Interviewer: The binder covers a patch of helix, strand and loop on a cytoplasmic protein from Oceanospirillaceae, where aromatic side chains lie alongside charged ones. The binder is a nanobody, and both chains are numbered sequentially.

The target is: MQIDDAPDEGVIAIPYERLDKATLDAIAEDFVTREGTDYGDVEYSLQDKIAQVIEQLRRGEATLLYDPVQQTCHIQLTATLRQFGWQP

The starting design is: EVQLVESGGGLVQPGGSLRLSCAASGGIGRFSIMGWFRQAPGKEREFVAAIMMLAGSTAYADSVKGRFTISADNSKNTAYLQMNSLKPEDTAVYYCAKVRDNNGIDWGQGTLVTVSS

Here is the predicted structure of the unmutated complex.
């Protein structure tokens, strides 16, 4: 995501508030159900994990990305994007 | 879980070029990020370059802009770092990194690049 450079078809950060609730919940669900250490813990309910991700978006700790070529959305931790050189 | 196989380091004269490769085992997701960091002796590891493998979006540290180019070959799940106009200050161990789909970073073992007369 090189939003400050003039990318024609690059991934862009979009405000999560632009999505309706059902769409946002589905994206968050997809994010937390992938294999991973932080969101694969079966001790938390799916709804709790989704709520946690949406709170991270609200606090700016997660960033909603849109890929206009693939027409898909993804959630990435904001600190990870910054560590890898992007300024969302 | 992902194994990163790095290659391409070595010794090169100032002004020379090297190309680093990093192949990821396992799947590359739609927003997979791969990149390079480097660590010179006595210094902290610093960001060099990154690419979103499928989307092609790139980012570079200011110190390498215009000299280094990162690219991807998604048929091989491989990122490449083309390093041109190398300077002694580029001497470091270069570590490939891959961001997992939901969180976490997998690190390669590191590849030594030495730029010296």
């Amino acid at each position: 995501m090189q939003i400050d450079d003039a990318p024609d078809e690059g991934v862009i950060a979009i405000p999560y508030e632009r999505l309706d609730k059902a769409t946002l919940d589905a994206i968050a669900e997809d994010f937390v159900t992938r294999e991973g250490t932080d969101y694969g813990d079966v001790e938390y309910s799916l709804q709790d994990k989704i709520a946690q991700v949406i709170e991270q978006l609200r606090r700016g700790e997660a960033t909603l990305l849109y890929d206009p070529v693939q027409q898909t959305c993804h959630i990435q931790l904001t600190a990870t994007l910054r560590q890898f050189g992007w300024q969302p | 879980e992902v194994q990163l196989v790095e290659s391409g380091g070595g010794l090169v004269q100032p002004g020379g070029s090297l190309r680093l490769s990093c192949a990821a085992s396992g799947g590359i997701g739609r927003f997979s990020i791969m990149g390079w960091f480097r660590q010179a002796p006595g210094k902290e590891r610093e960001f060099v370059a990154a690419i979103m493998m499928l989307a092609g979006s790139t980012a570079y540290a200011d110190s390498v802009k215009g000299r280094f180019t990162i690219s991807a070959d998604n048929s091989k799940n491989t990122a490449y770092l083309q390093m041109n106009s190398l300077k002694p200050e580029d001497t470091a161990v270069y570590y490939c990194a891959k961001v997992r789909d939901n969180n976490g970073i997998d690190w390669g073992q590191g590849t030594l690049v030495t730029v010296s007369s």

How do they meet?

Designer: The target's F84, on a helix, and W86, in the loop after it, lie against the nanobody's framework and CDRs. CDR1 also reaches target strand residues L65 and H74, while CDR3 meets target R34. Every structure and change in binding here is computed, not measured.

Interviewer: Each trial starts from the best design so far, the baseline. Suppose someone swaps in F31H and G35A. Is that a predicted upgrade?

Designer: No, a large downgrade, with no reliable pose. Binder F31 packs on target L65 and H74, and G35 grazes target F84. Histidine is more polar than phenylalanine, and alanine may crowd F84, but either swap could be responsible.

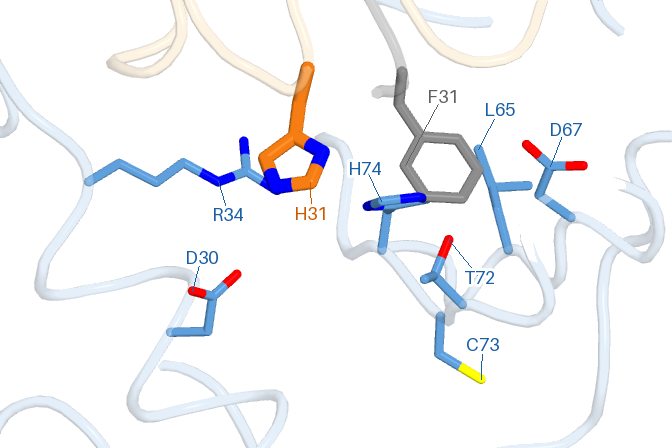
F31H near target L65 and H74, with the old side chain gray, the new one orange and target residues blue. In every panel, a dashed line is a polar contact in that particular model; the text follows the consensus of the predictions, so the two can differ.

Interviewer: Is the variant with A50Y and M52Y expected to bind worse?

Designer: Yes, far worse, and again the pose is uncertain. In CDR2, A50 lies against target F84 and W86, and M52 against target V11 and W86. Tyrosine rings probably need more room than a small alanine and a flexible methionine leave.

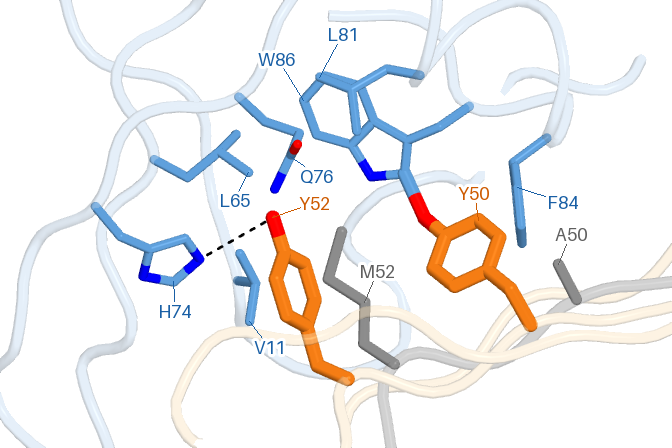
A50Y and M52Y beside target V11, F84 and W86.

Interviewer: Relative to the baseline, is F31Y predicted to be tighter or looser?

Designer: Neither, so the baseline stays. The tyrosine keeps target H74, trades packing on L65 for R34, and hydrogen-bonds to target D30 and, through its backbone, Q76. Binder R30 also loses its like-charge encounter with target R34. The new contacts bring no clear net gain.

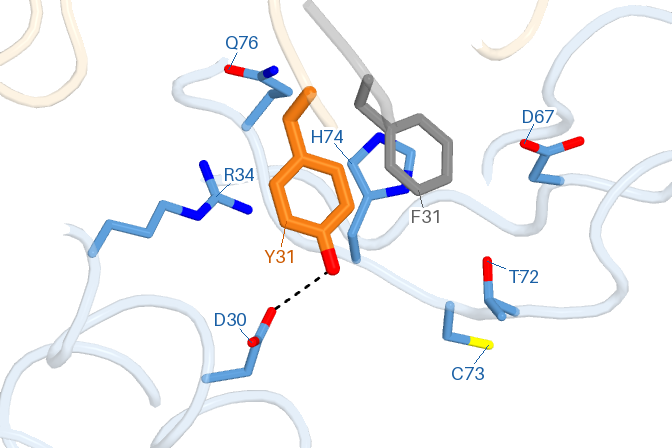
F31Y among target D30, R34, H74 and Q76.

Interviewer: Is F31Y together with G104E worse than the baseline in the predictions?

Designer: No, it's better, and both swaps carry forward. Y31 makes the same contacts as it does alone, which points to G104E as the difference, at least alongside Y31. Yet this CDR3 position has no steady target contact before or after. The pose shifts, perhaps because replacing a flexible glycine reshapes the loop.

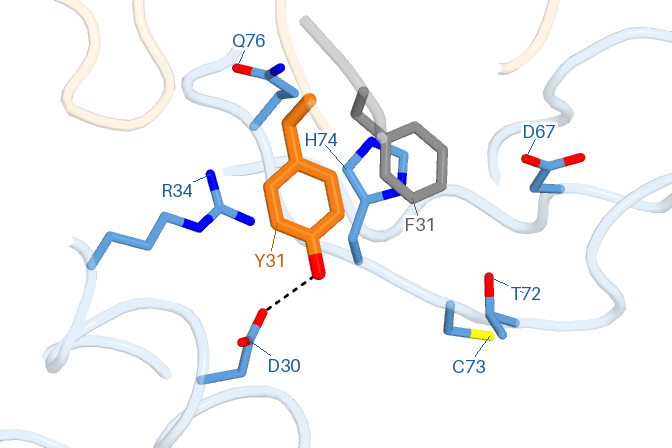
F31Y, in the variant with G104E, near target D30, R34 and H74.

Interviewer: Quickly, does D101N improve predicted binding?

Designer: No, it binds worse. D101, in CDR3, packs on target R34 and hydrogen-bonds to it through its own backbone. Asparagine keeps the packing but loses that bond, instead touching target E35 and bonding to its backbone. In this loop, that appears to be a poor exchange.

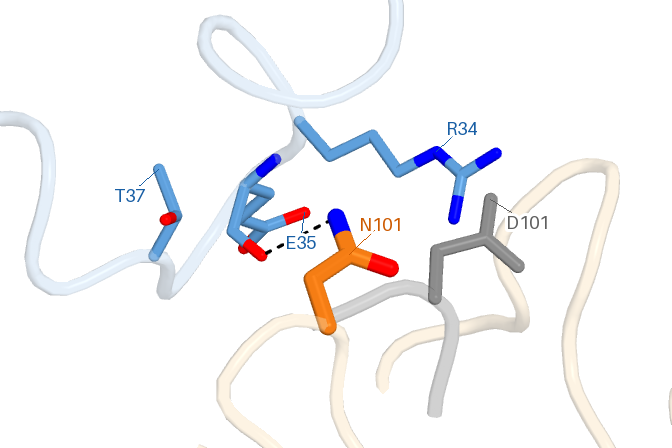
D101N beside target R34 and E35.

Interviewer: Following I51L and D101W, how does modelled binding compare with the baseline?

Designer: It is far worse. Position 51, in CDR2, only brushes target W86 either way. The tryptophan leaves target R34 for target F31, V32 and Y39, and the pose shifts. Binder Y31 loses its bond to target Q76, and binder S57 its packing on V11. The big ring may win its contacts at the expense of the overall fit, though I51L could contribute.

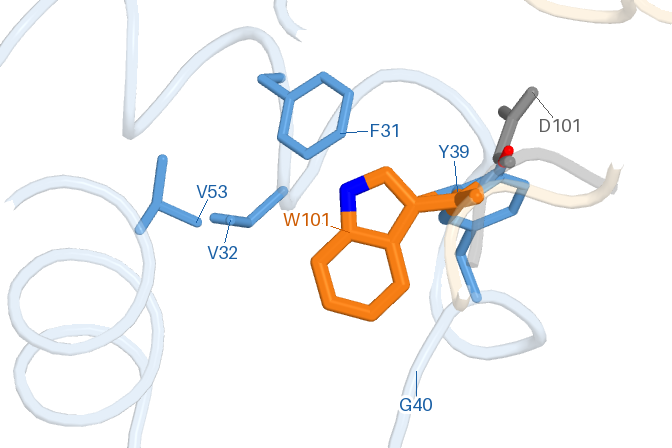
D101W near target F31, V32 and Y39, with the old binder laid onto the new pose.

Interviewer: Suppose S57A and T58S go in. Is that an expected upgrade?

Designer: No, a large downgrade. S57, in CDR2, packs on target V11 and hydrogen-bonds to W86. Alanine packs on target G10 and V11 but has no hydroxyl, and the bond disappears. Position 58 just skims W86 in both forms. The lost bond is the likelier cause, although the swaps aren't separated.

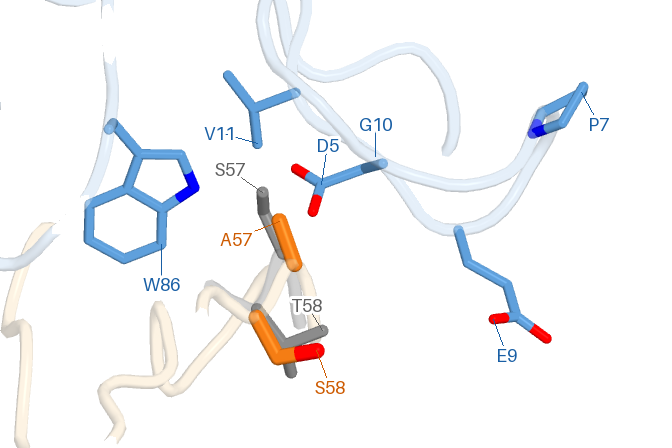
S57A and T58S near target G10, V11 and W86.

Interviewer: Is the variant with D101N and I105V predicted to bind worse?

Designer: Yes, worse. Position 101 again keeps its packing on target R34 and loses the backbone bond. The smaller valine, in CDR3, still packs on target F84, and binder N102 gains contact with target T37. Since D101N alone already hurts this baseline, I105V can't be judged.

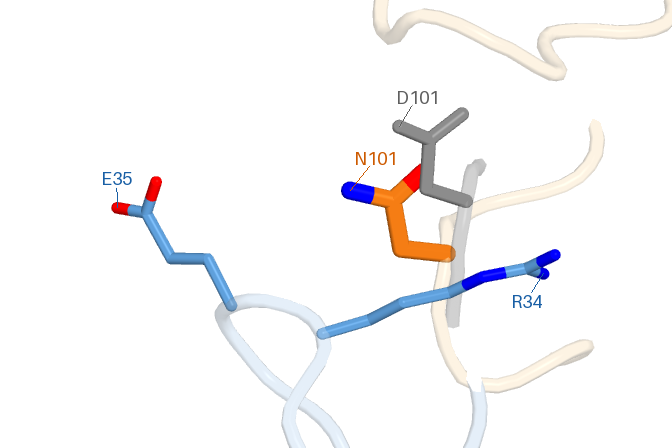
D101N, in the variant with I105V, beside target R34 and E35.

Interviewer: Does R30S come out tighter or looser in the model?

Designer: Looser. R30, in CDR1, forms a salt bridge with target D30 in the starting design, but in this baseline it only grazes target Q70 and T72. Serine makes no steady contact. So small a loss hardly explains the result, though arginine's charge may suit this acidic target from a distance.

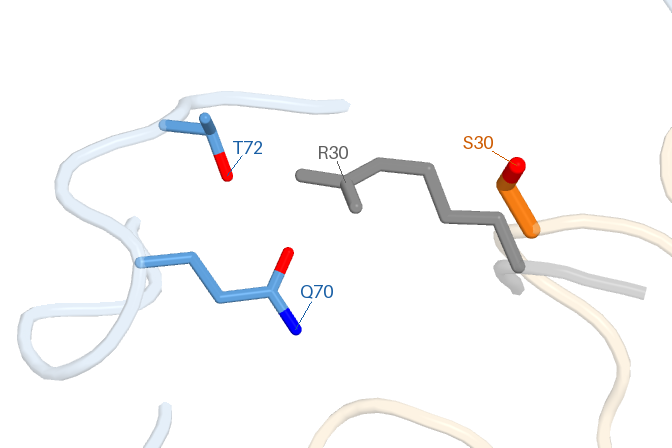
R30S near target Q70 and T72.

Interviewer: Is the variant with V99P and N103G a worse predicted binder than the baseline?

Designer: No, it's better, and it becomes the baseline. Proline keeps valine's packing on target T80 and F84. Glycine gives up asparagine's hydrogen bond to T80 and most of its packing on target L77. Elsewhere, binder D101 gains a salt bridge with target R34 and packing on target F31, while binder Y31 loses its bond to D30. A rigid proline and a pliable glycine may reseat CDR3, but neither can be credited alone.

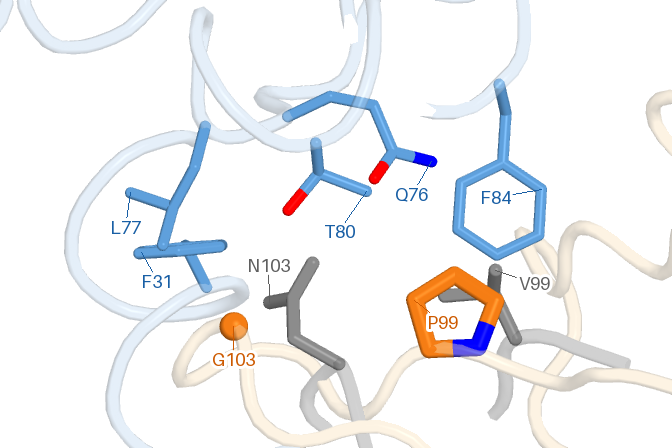
V99P and N103G beside target L77, T80 and F84.

Interviewer: Does P99W make predicted binding go up?

Designer: No, it falls sharply. Tryptophan keeps target F84 but loses T80, and the pose shifts. Binder Y31 stops packing on target R34 and H74, and framework F37 comes off F84. A site that accepts valine and proline seems too tight for this ring.

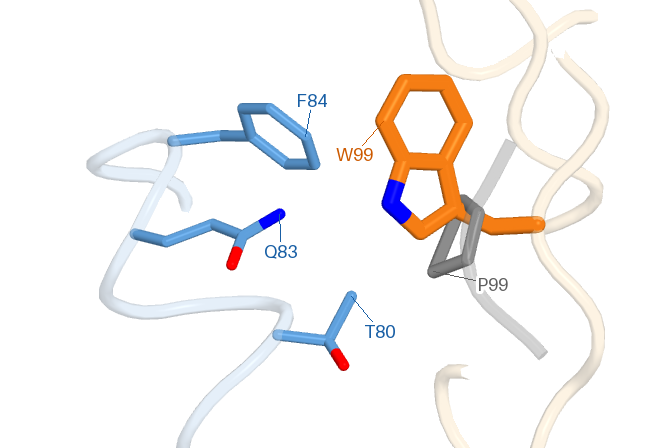
P99W near target T80, Q83 and F84.

Interviewer: Following I51A, how does the binder compare in computed binding?

Designer: It binds worse. Both side chains hardly reach target W86, so the contacts don't explain it. Isoleucine here usually points into a nanobody's core, and may support the neighboring residues that do pack on W86.

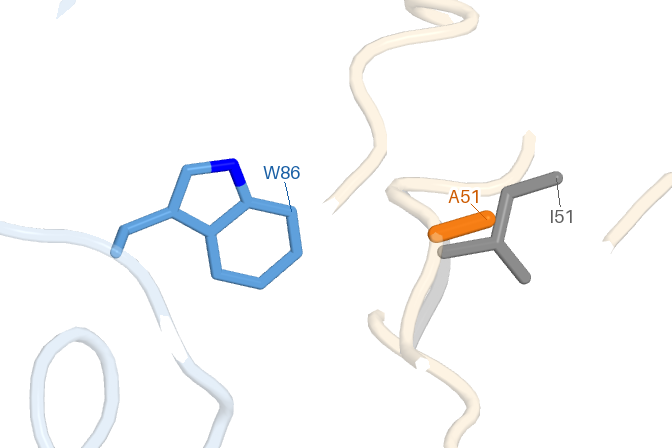
I51A near target W86.

Interviewer: Suppose someone swaps in A97P. Does the model call that an upgrade?

Designer: No, a large downgrade, and no dependable pose emerges. A97 packs on target F84 at the base of CDR3. Proline restricts the backbone and lacks an amide hydrogen, so it may distort the strand leading into the loop.

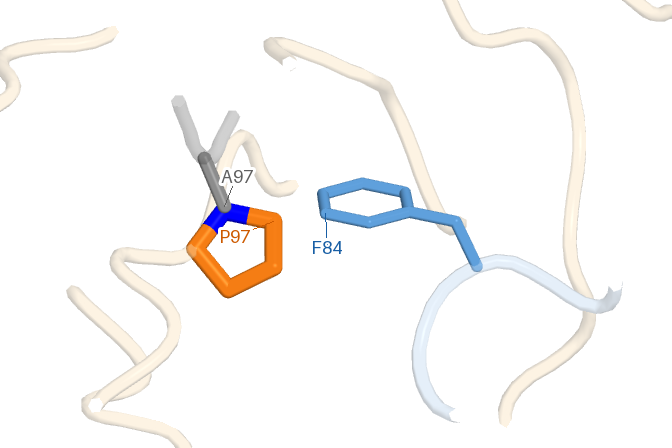
A97P beside target F84.

Interviewer: Is P99K expected to bind worse?

Designer: Yes, far worse. Lysine keeps the packing on target T80 and F84 and adds a hydrogen bond to Q76, but it brings a positive charge close to target R34. Binder D101 also loses its packing on target F31. Repulsion and a less constrained loop plausibly outweigh the new bond.

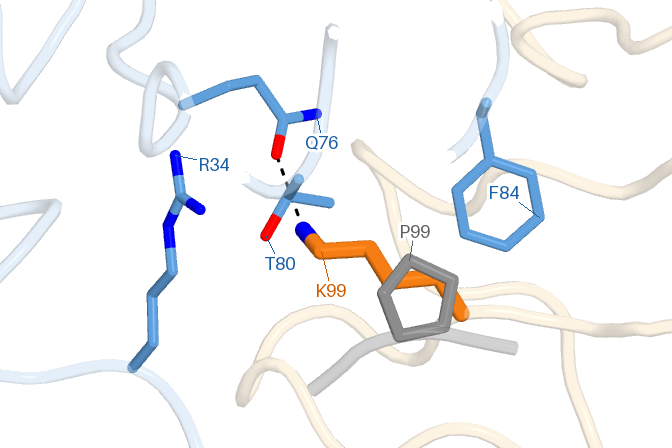
P99K among target R34, Q76, T80 and F84.

Interviewer: Relative to the current baseline, is D101N predicted to be tighter or looser?

Designer: Tighter, and it carries forward. The salt bridge and packing with target R34 go, but asparagine keeps its packing on target F31 and hydrogen-bonds to that residue's backbone. Binder I33 also gains packing on target Q76. The same swap hurts before V99P and N103G, so the altered loop probably places the amide differently. Unlike aspartate, it can donate a hydrogen bond to a backbone carbonyl.

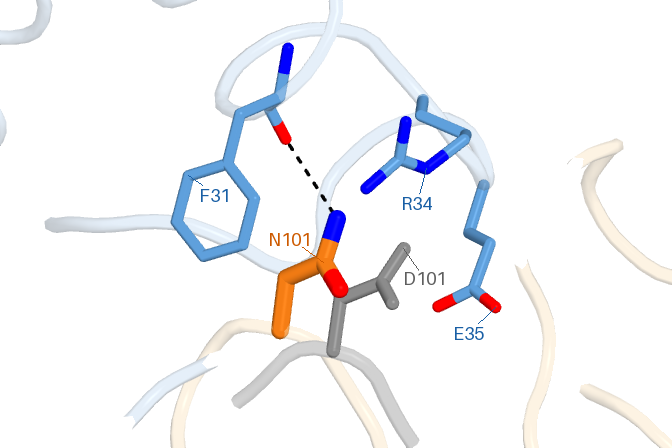
D101N beside target F31, R34 and E35.

Interviewer: Is Y31F worse than the baseline in the predictions?

Designer: No, they're comparable, and Y31 stays. Either ring packs on target R34 and H74, and the backbone bond to Q76 remains. With the bond to target D30 already gone, the hydroxyl seems to add little.

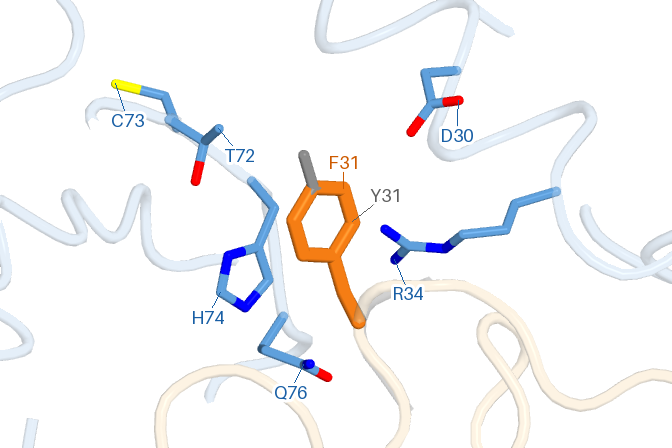
Y31F near target R34, H74 and Q76.

Interviewer: Does N101Y improve modelled binding?

Designer: No, it binds worse. Tyrosine packs on target F31 and Y39 but loses the bond to F31's backbone, and binder N102 loses its packing on target D38. Extra aromatic contact apparently doesn't make up for a well-placed amide.

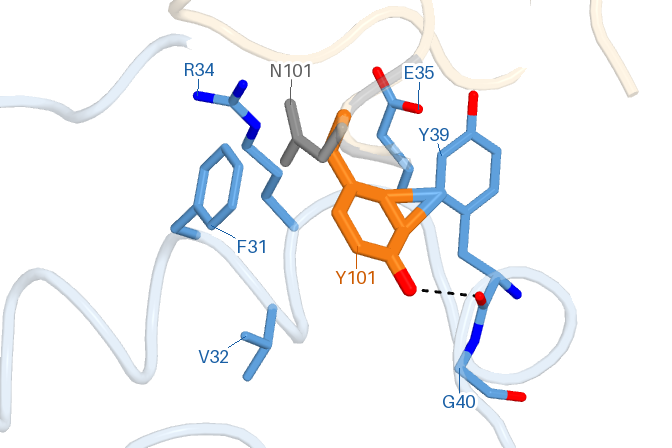
N101Y near target F31 and Y39.

Interviewer: Which design is best overall?

Designer: The one with F31Y, V99P, D101N, N103G and G104E. It has a confidently modelled interface and is predicted to bind far better than the start.

Its sequence is: EVQLVESGGGLVQPGGSLRLSCAASGGIGRYSIMGWFRQAPGKEREFVAAIMMLAGSTAYADSVKGRFTISADNSKNTAYLQMNSLKPEDTAVYYCAKPRNNGEIDWGQGTLVTVSS

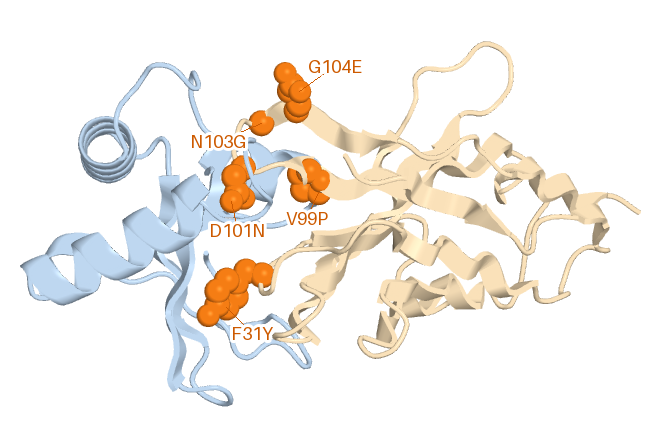
The final complex, with the target pale blue, the binder pale orange and side chains that differ from the start as orange spheres.

Interviewer: What does this target want from a binder?

Designer: The predictions favor a close, mostly hydrophobic fit around target F84 and W86. Binder I33, F37, F47, A50, A97, P99 and I105 surround F84, while I33, A50, M52 and A59 meet W86 and S57 hydrogen-bonds to it. They also favor phenylalanine or tyrosine at binder position 31, against target R34 and H74, and keeping R30 and I51 despite their light contacts.

In CDR3, they favor compact, nonpolar proline at 99 together with G103 and E104, and in that setting asparagine at 101 to bond with the backbone of target F31. Binder K98 pairs with target E35 and N102 bonds to the backbone of target D38, though neither is varied.

They disfavor large rings at 99, at 101, or at 50 and 52 together, as well as proline at 97, lysine at 99 near target R34, and changing S57 and T58 together. The preferred side chain at 101 depends on the loop around it.